# Editing a minibinder against a deazaflavin-dependent oxidoreductase

We start with a 65-residue, three-helix minibinder, modelled against a deazaflavin-dependent oxidoreductase of the nitroreductase family from Actinomycetes. Every structure and binding outcome here is computed, not measured.

Target: MNAVTVTRPPAAVVRLLNPAVLAALRTPLGGPLGRSVLVLRFTGRRTGRRYRVPVTAHRWDDGLMVLTSAPWRVTFRGGRDVDVTFEGRTTPMRGVLVEYARTVAETYAKRIEELGPEQAQRRLGLKFAAGRTPTVDELVAAVEREHLSVLWLKPR

Starting design: MSDEEPFEFLKEEAEESIEELGDEFSPEAQRAALETIEYFAKKGDADAFVEFLNQFSDDESEDDF

Structure prediction before any mutation:
């Protein structure tokens, strides 16, 4: 009954395939991928484990924007310094998480409009039950249920 | 016409990763990984492939963030 849901892959598939993404980002042959994917580099708050998280980048003014519902997003509540590798360069940035439901929903709606519903489902990791662009109200419900968020990345 | 060369390289790297690590995973998991890469290769959409993998669901990582 939910108009918008998040697509979630099996953990084993992620573990098998993430090394390939990271490898592709190091080579010039991955060029188009490198124009649209950044790598977040941060350490776990409890373990100190180094995380390298590839995500789709959306350009915004002099910074970057990420749309995500992933569990790691919570590390950016209240703002956090993070190293960002993008287009072959690693830059110190500040990440600020936005979770306010209508603000997030309107941001997703704008991106969905830019991509069209078919591409938006694939590129934002969403499924639209009706096969058409969801309304802002349907997106608000999804933000609250699926924990959609916007991560703003600005240079330091 | 889309640039499919970077995705062909990504596919080759994915097959290599499965060969190197796959013994730690069930044959079903290895097959699912191969089907995933083939699905996105058919669509020609590397950005969608990366986003699909980023839909992280590991319980162990929640309390480390």
């Amino acid at each position: 009954m939910n108009a918008v849901t998040v697509t979630r892959p099996p953990a084993a598939v992620v573990r098998l395939l993430n090394p390939a993404v990271l490898a592709a980002l190091r080579t010039p042959l991955g060029g188009p991928l490198g124009r649209s994917v950044l790598v977040l580099r941060f350490t776990g708050r409890r373990t100190g484990r180094r995380y390298r998280v590839p995500v789709t980048a959306h350009r915004w003014d002099d910074g970057l924007m990420v749309l995500t519902s992933a569990p790691w997003r919570v590390t950016f509540r209240g703002g956090r310094d993070v190293d960002v590798t993008f287009e072959g360069r690693t830059t110190p940035m500040r990440g600020v998480l936005v979770e306010y439901a209508r603000t997030v929903a309107e941001t997703y709606a704008k991106r969905i409009e830019e991509l069209g519903p078919e591409q938006a489902q694939r590129r934002l990791g969403l499924k639209f039950a009706a096969g058409r662009t969801p309304t802002v109200d349907e997106l608000v419900a999804a933000v609250e249920r699926e924990h959609l968020s916007v991560l703003w990345l600005k240079p330091r | 016409m889309s640039d499919e060369e970077p995705f062909e390289f990504l596919k080759e790297e994915a097959e290599e990763s499965i060969e190197e690590l796959g013994d730690e995973f069930s044959p079903e998991a290895q097959r699912a990984a191969l089907e995933t890469i083939e699905y996105f290769a058919k669509k020609g959409d590397a950005d969608a492939f990366v986003e699909f993998l980023n839909q992280f669901s590991d319980d162990e990582s929640e309390d480390d963030f």

The binder's first two helices lie along a largely nonpolar target helix bearing Leu16, Leu17, Ala20 and Val21. Its third helix touches that surface too, and presents acidic side chains toward target Arg123. Its tail reaches target Arg45, Tyr51 and Trp72. We make each edit on the best design so far, which we call the working design.

## 1. P6L

P6L is predicted to give a stronger binder than the starting design. In the first helix, proline rests on target Pro32, whereas leucine grazes target Ala24, Leu29, Gly30 and Leu33. These contacts are light, so leucine's greater preference for a helix may also matter. We keep P6L.

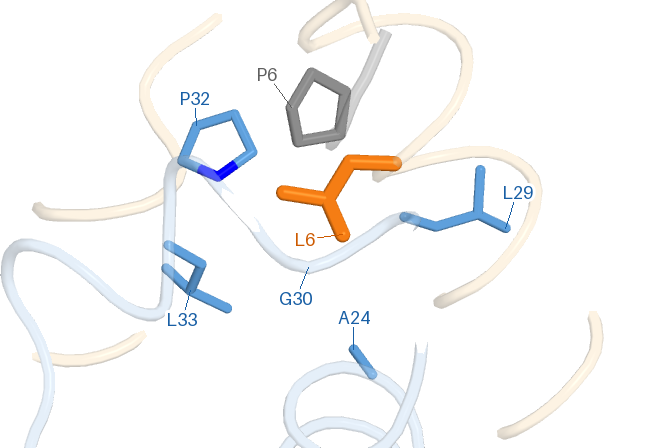
P6L near target Ala24, Leu29, Pro32 and Leu33, with the old side chain gray, the new one orange and target residues blue. Here and below, any dashes link polar atoms that lie close in one sampled model; the description keeps to bonds found in a majority of the models.

## 2. D47L

In the model, D47L looks like a better binder than the working design. This third-helix aspartate hydrogen-bonds to target Ser36, while leucine lies against target Leu33, Ser36 and Arg123. Nonpolar packing seems worth more here than the hydrogen bond, and we carry D47L forward.

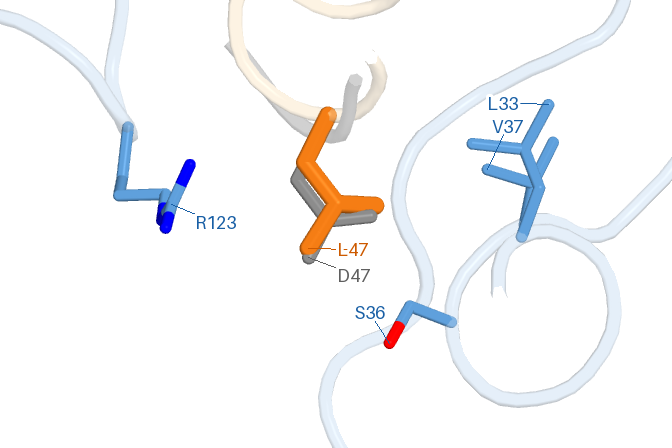
D47L beside target Leu33, Ser36, Val37 and Arg123.

## 3. A14V

The predicted affinity with A14V about equals that of the working design. Alanine, in the first helix, only brushes target Leu17 and Ala20. Valine also reaches target Leu16, but binder Ser17 and Ile18 lose their hold on that residue, so gains and losses may cancel. Alanine stays.

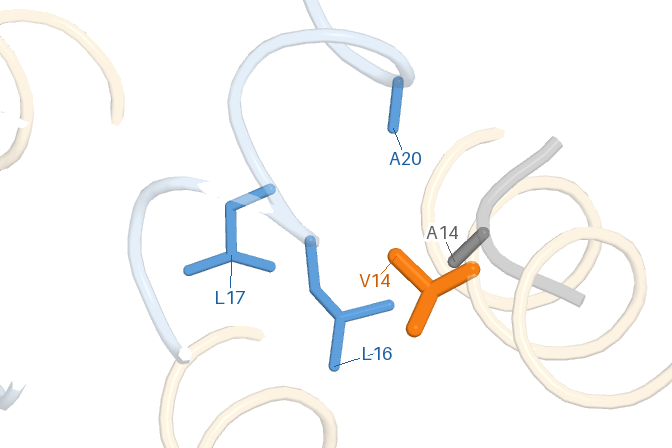
A14V near target Leu16, Leu17 and Ala20.

## 4. E51D

The computed effect of E51D on binding is neutral. From the third helix, either acid hydrogen-bonds to target Thr56 and touches target Arg123. Aspartate gives up target Leu124 but forms a salt bridge with that arginine. Either length appears workable, and we retain glutamate.

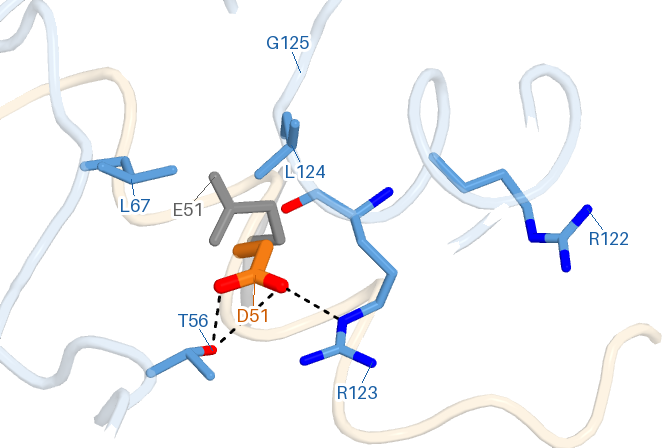
E51D among target Thr56, Arg123 and Leu124.

## 5. A33E

We expect A33E to bind far more weakly than the working design. This second-helix alanine nestles against target Val13, Leu16 and Leu17. Glutamate still meets both leucines, but probably pays heavily for bringing a charge onto a greasy surface. We keep alanine.

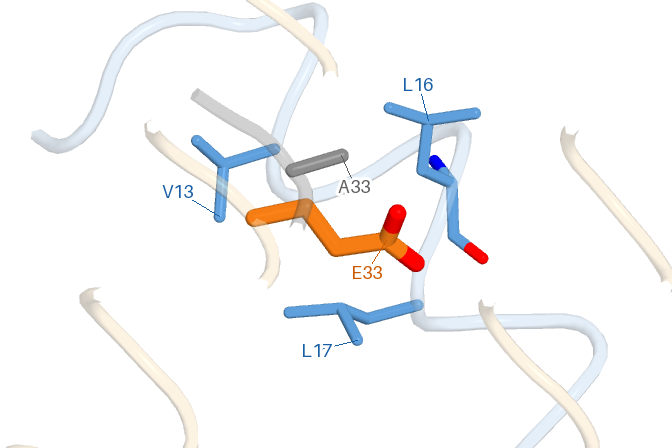
A33E facing target Val13, Leu16 and Leu17.

## 6. L6M

The L6M design is predicted to associate about as readily as the working design. Leucine, now resting on target Leu29, gives way to a methionine against target Gly30 and Leu33. Both are nonpolar and suit a helix, which may make them interchangeable. Leucine remains.

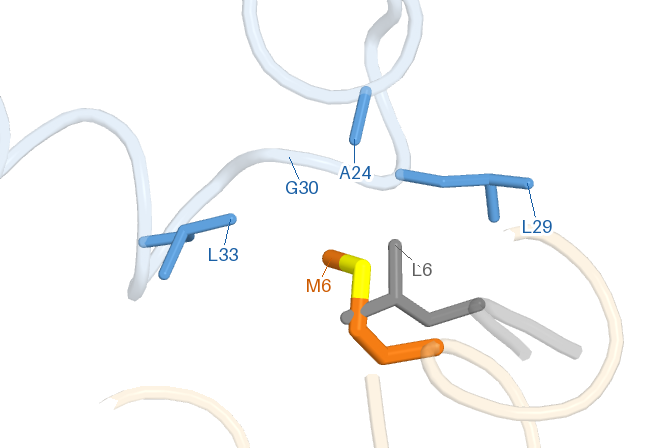
L6M near target Leu29, Gly30 and Leu33.

## 7. F65N

F65N gives a modelled binder that is neither stronger nor weaker. The terminal phenylalanine sits among target Phe42, Tyr51, Pro71, Trp72 and Thr75, while asparagine merely skims target Arg46. Why so little cost? The tail rearranges, and binder Asp63 picks up target Gly44 and Arg45, perhaps compensating. We stay with phenylalanine.

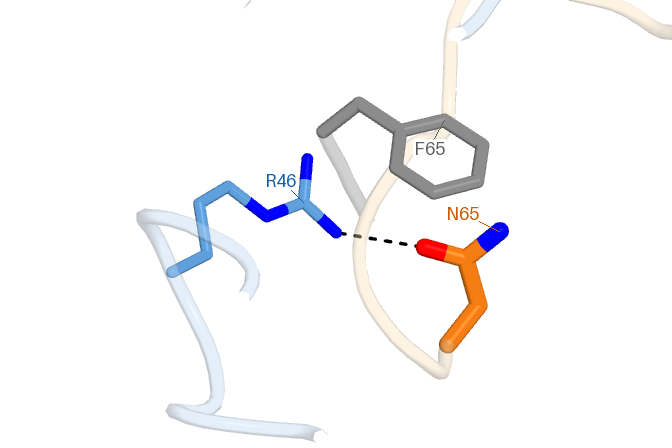
F65N near target Arg46, with the old binder laid onto the new pose.

## 8. F9W

F9W looks like a worse binder in the prediction. In the first helix, phenylalanine covers target Ala23, Ala24, Thr27 and Leu29, and tryptophan keeps all but the threonine. Farther away, binder Gln55 loses its hydrogen bond to target Leu124. The larger ring may shift how the binder sits, so we leave it out.

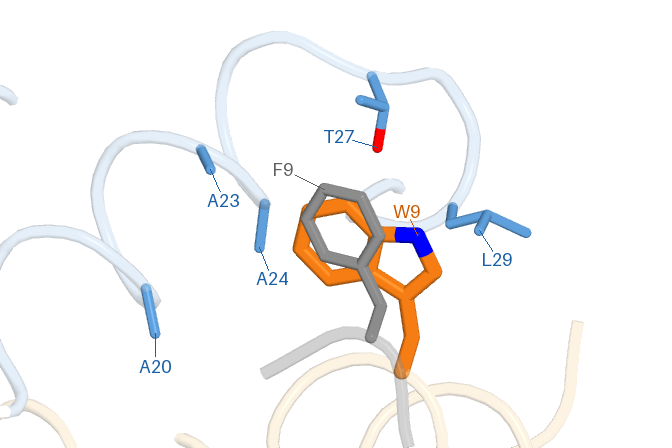
F9W against target Ala23, Ala24, Thr27 and Leu29.

## 9. L10D

The predicted affinity with L10D falls far below that of the working design. This first-helix leucine rests on target Ala20. With aspartate, the binder cannot be placed reliably, so we have no new contacts to read. A charge facing the nonpolar helix is the likely problem, and we discard the edit.

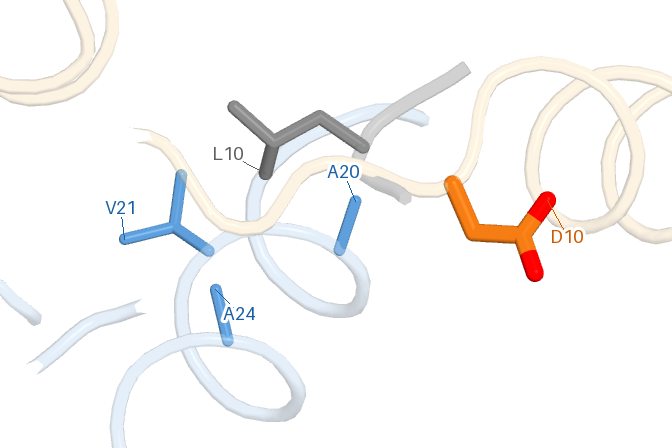
L10D laid onto the earlier design's pose, near target Ala20, Val21 and Ala24.

## 10. D64M

D64M has a neutral effect on modelled binding. In the tail, aspartate hydrogen-bonds to the target backbone from Arg45 to Thr47, and to target Tyr51. Methionine instead settles among target Phe42, Tyr51, Trp72, Val74 and Thr75, while binder Asp63 takes over the backbone pairing with target Arg45. Again the tail seems adaptable. Aspartate stays.

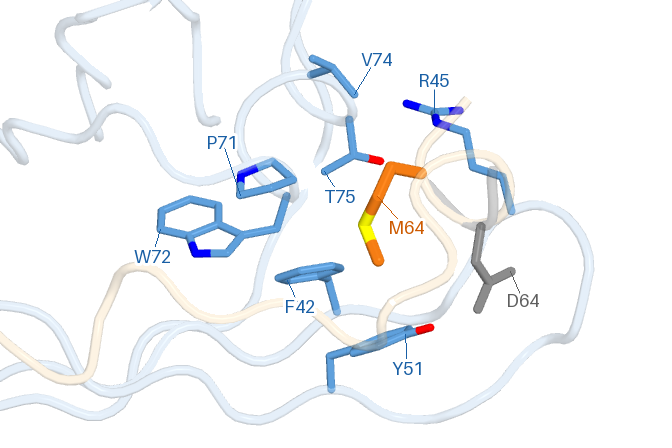
D64M among target Phe42, Arg45, Tyr51, Trp72 and Thr75.

## 11. Q55H

Q55H is expected to come out ahead of the working design. At the end of the third helix, histidine preserves glutamine's hydrogen bonds with target Arg8 and Leu124. It no longer packs against that arginine, but adds a hydrogen bond to target Ser69, which may explain the gain. We adopt Q55H.

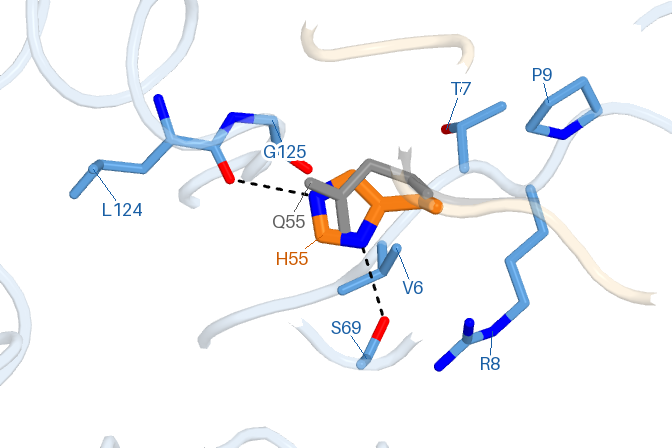
Q55H among target Val6, Arg8, Ser69, Leu124 and Gly125.

## 12. E24D, A29L and A48R

With E24D, A29L and A48R together, the design is predicted to associate far less readily. In the first helix, Asp24 loses glutamate's salt bridge to target Arg15. In the second, Leu29 presses on target Ala12, which alanine only grazed. In the third, Arg48 brings positive charge against target Arg122, and binder Asp45 loses its salt bridges to target Arg122 and Arg123. Poorer charge pairing is plausible, but we cannot blame any one edit. We keep none.

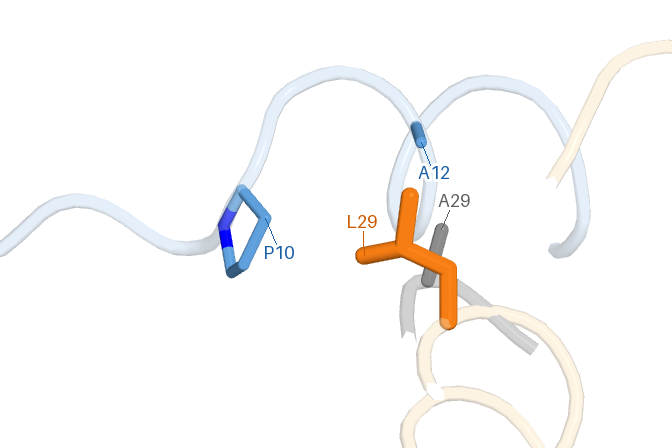
A29L near target Pro10 and Ala12.

## 13. L10F, S17L and F56Y

Combining L10F, S17L and F56Y gives a stronger predicted binder. Binder Phe10 extends leucine's contact with target Ala20 to Val21 and Ala24. Binder Leu17 trades serine's hydrogen bond to the target backbone for packing against target Leu16 and Pro19. Just past the third helix, Tyr56 adds target Pro9 to phenylalanine's partners, target Ala11, Val14 and Pro71. Broader nonpolar coverage probably helps, though the credit belongs to the group. All three go forward.

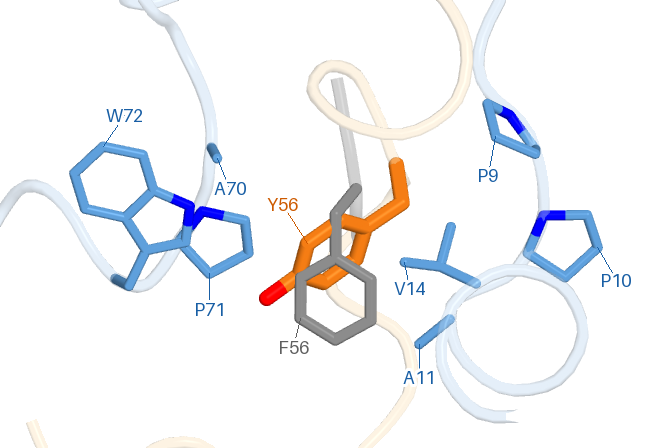
F56Y among target Pro9, Ala11, Val14 and Pro71.

## 14. L17G

In the model, L17G looks neither better nor worse. Glycine gives up leucine's contacts with target Leu16 and Pro19 and finds no lasting replacement. This suggests that the previous gain does not depend on the leucine side chain, although it stays in the working design.

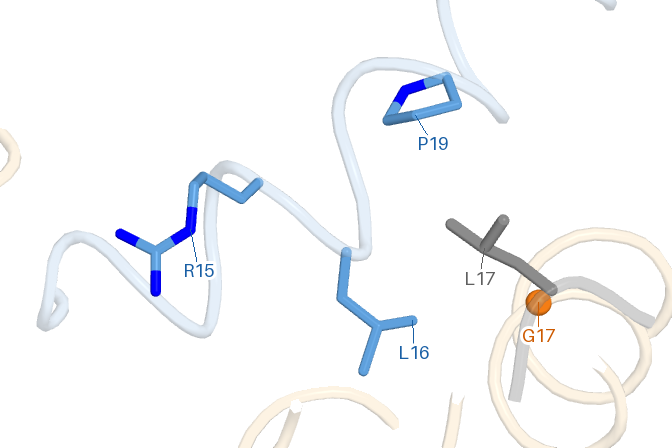
L17G near target Arg15, Leu16 and Pro19.

## 15. T36I

The computed affinity with T36I roughly matches that of the working design. From the second helix, threonine and isoleucine both lean on target Leu17. The greasier side chain finds no new partner, which may be why little changes. We retain threonine.

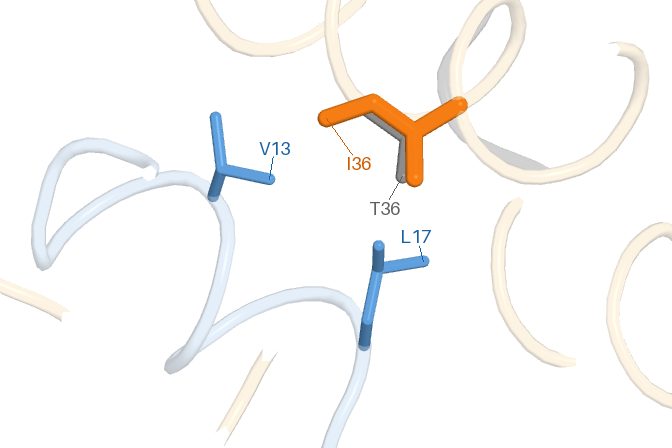
T36I beside target Val13 and Leu17.

## 16. E51K

The predicted effect of E51K on binding is negative. Lysine exchanges glutamate's hydrogen bond to target Thr56 for one to the backbone of target Leu67, and puts a positive charge beside target Arg123. Since aspartate is tolerated here, we infer a preference for an acid. Glutamate stays.

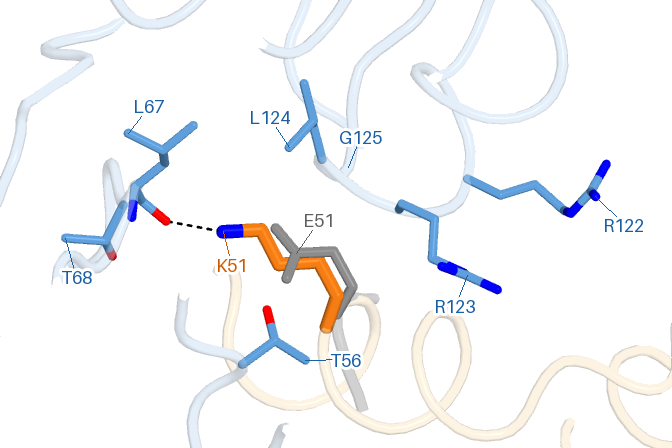
E51K among target Thr56, Leu67, Arg123 and Leu124.

## 17. E62I

We expect E62I to bind better than the working design. In the tail, glutamate and isoleucine both touch target Pro71, so the contacts alone do not explain the gain. A nonpolar side chain may simply suit the proline ring. We keep E62I.

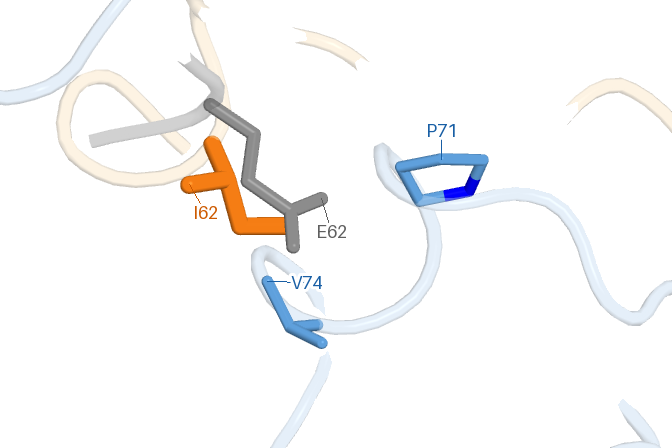
E62I beside target Pro71 and Val74.

## 18. L17P, F25L and I37E

The design with L17P, F25L and I37E is predicted to associate far less readily. Before the edits, binder Leu17 touches target Leu16 and Pro19, the binder's loop residue Phe25 covers target Arg15 and Leu16, and binder Ile37 meets target Leu17. Afterward, no dependable arrangement emerges. Proline may distort the first helix, leucine may cover less surface, and glutamate may bury a charge on the second helix. We cannot separate these effects, and keep none of the edits.

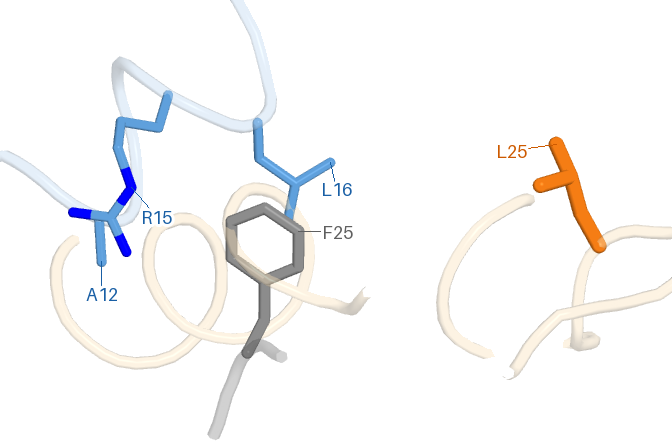
F25L laid onto the earlier design's pose, near target Ala12, Arg15 and Leu16.

## What this target wants from a binder

The best design carries P6L, L10F, S17L, D47L, Q55H, F56Y and E62I. It is predicted to bind far better than the start, with a confidently modelled interface.

Final design: MSDEELFEFFKEEAEELIEELGDEFSPEAQRAALETIEYFAKKGDALAFVEFLNHYSDDESIDDF

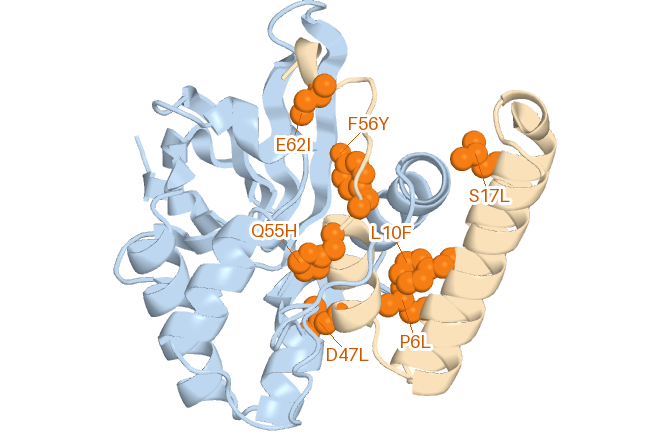
The final complex, with the target pale blue, the binder pale orange and side chains that differ from the start as orange spheres.

The predictions favor nonpolar cover for the target surface from Leu16 to Leu33. On the binder, that means leucine or methionine at position 6, phenylalanine over tryptophan at 9, a large hydrophobic residue at 10, alanine at 33 and leucine at 47. Binder Phe10 and Tyr56 have support only as part of a group, and edits at positions 14 and 36 make little difference.

Around target Arg122 and Arg123, the predictions favor acids, with binder Asp45 forming salt bridges and either acid serving at position 51. Nearby, they favor binder His55, which reaches target Ser69. In the tail they prefer isoleucine to glutamate at 62, while positions 64 and 65 tolerate the edits tried despite their extensive contacts.

Above all, the predictions favor keeping acids off the target's nonpolar helix, particularly at binder positions 10 and 33, and keeping added positive charge away from target Arg122 and Arg123.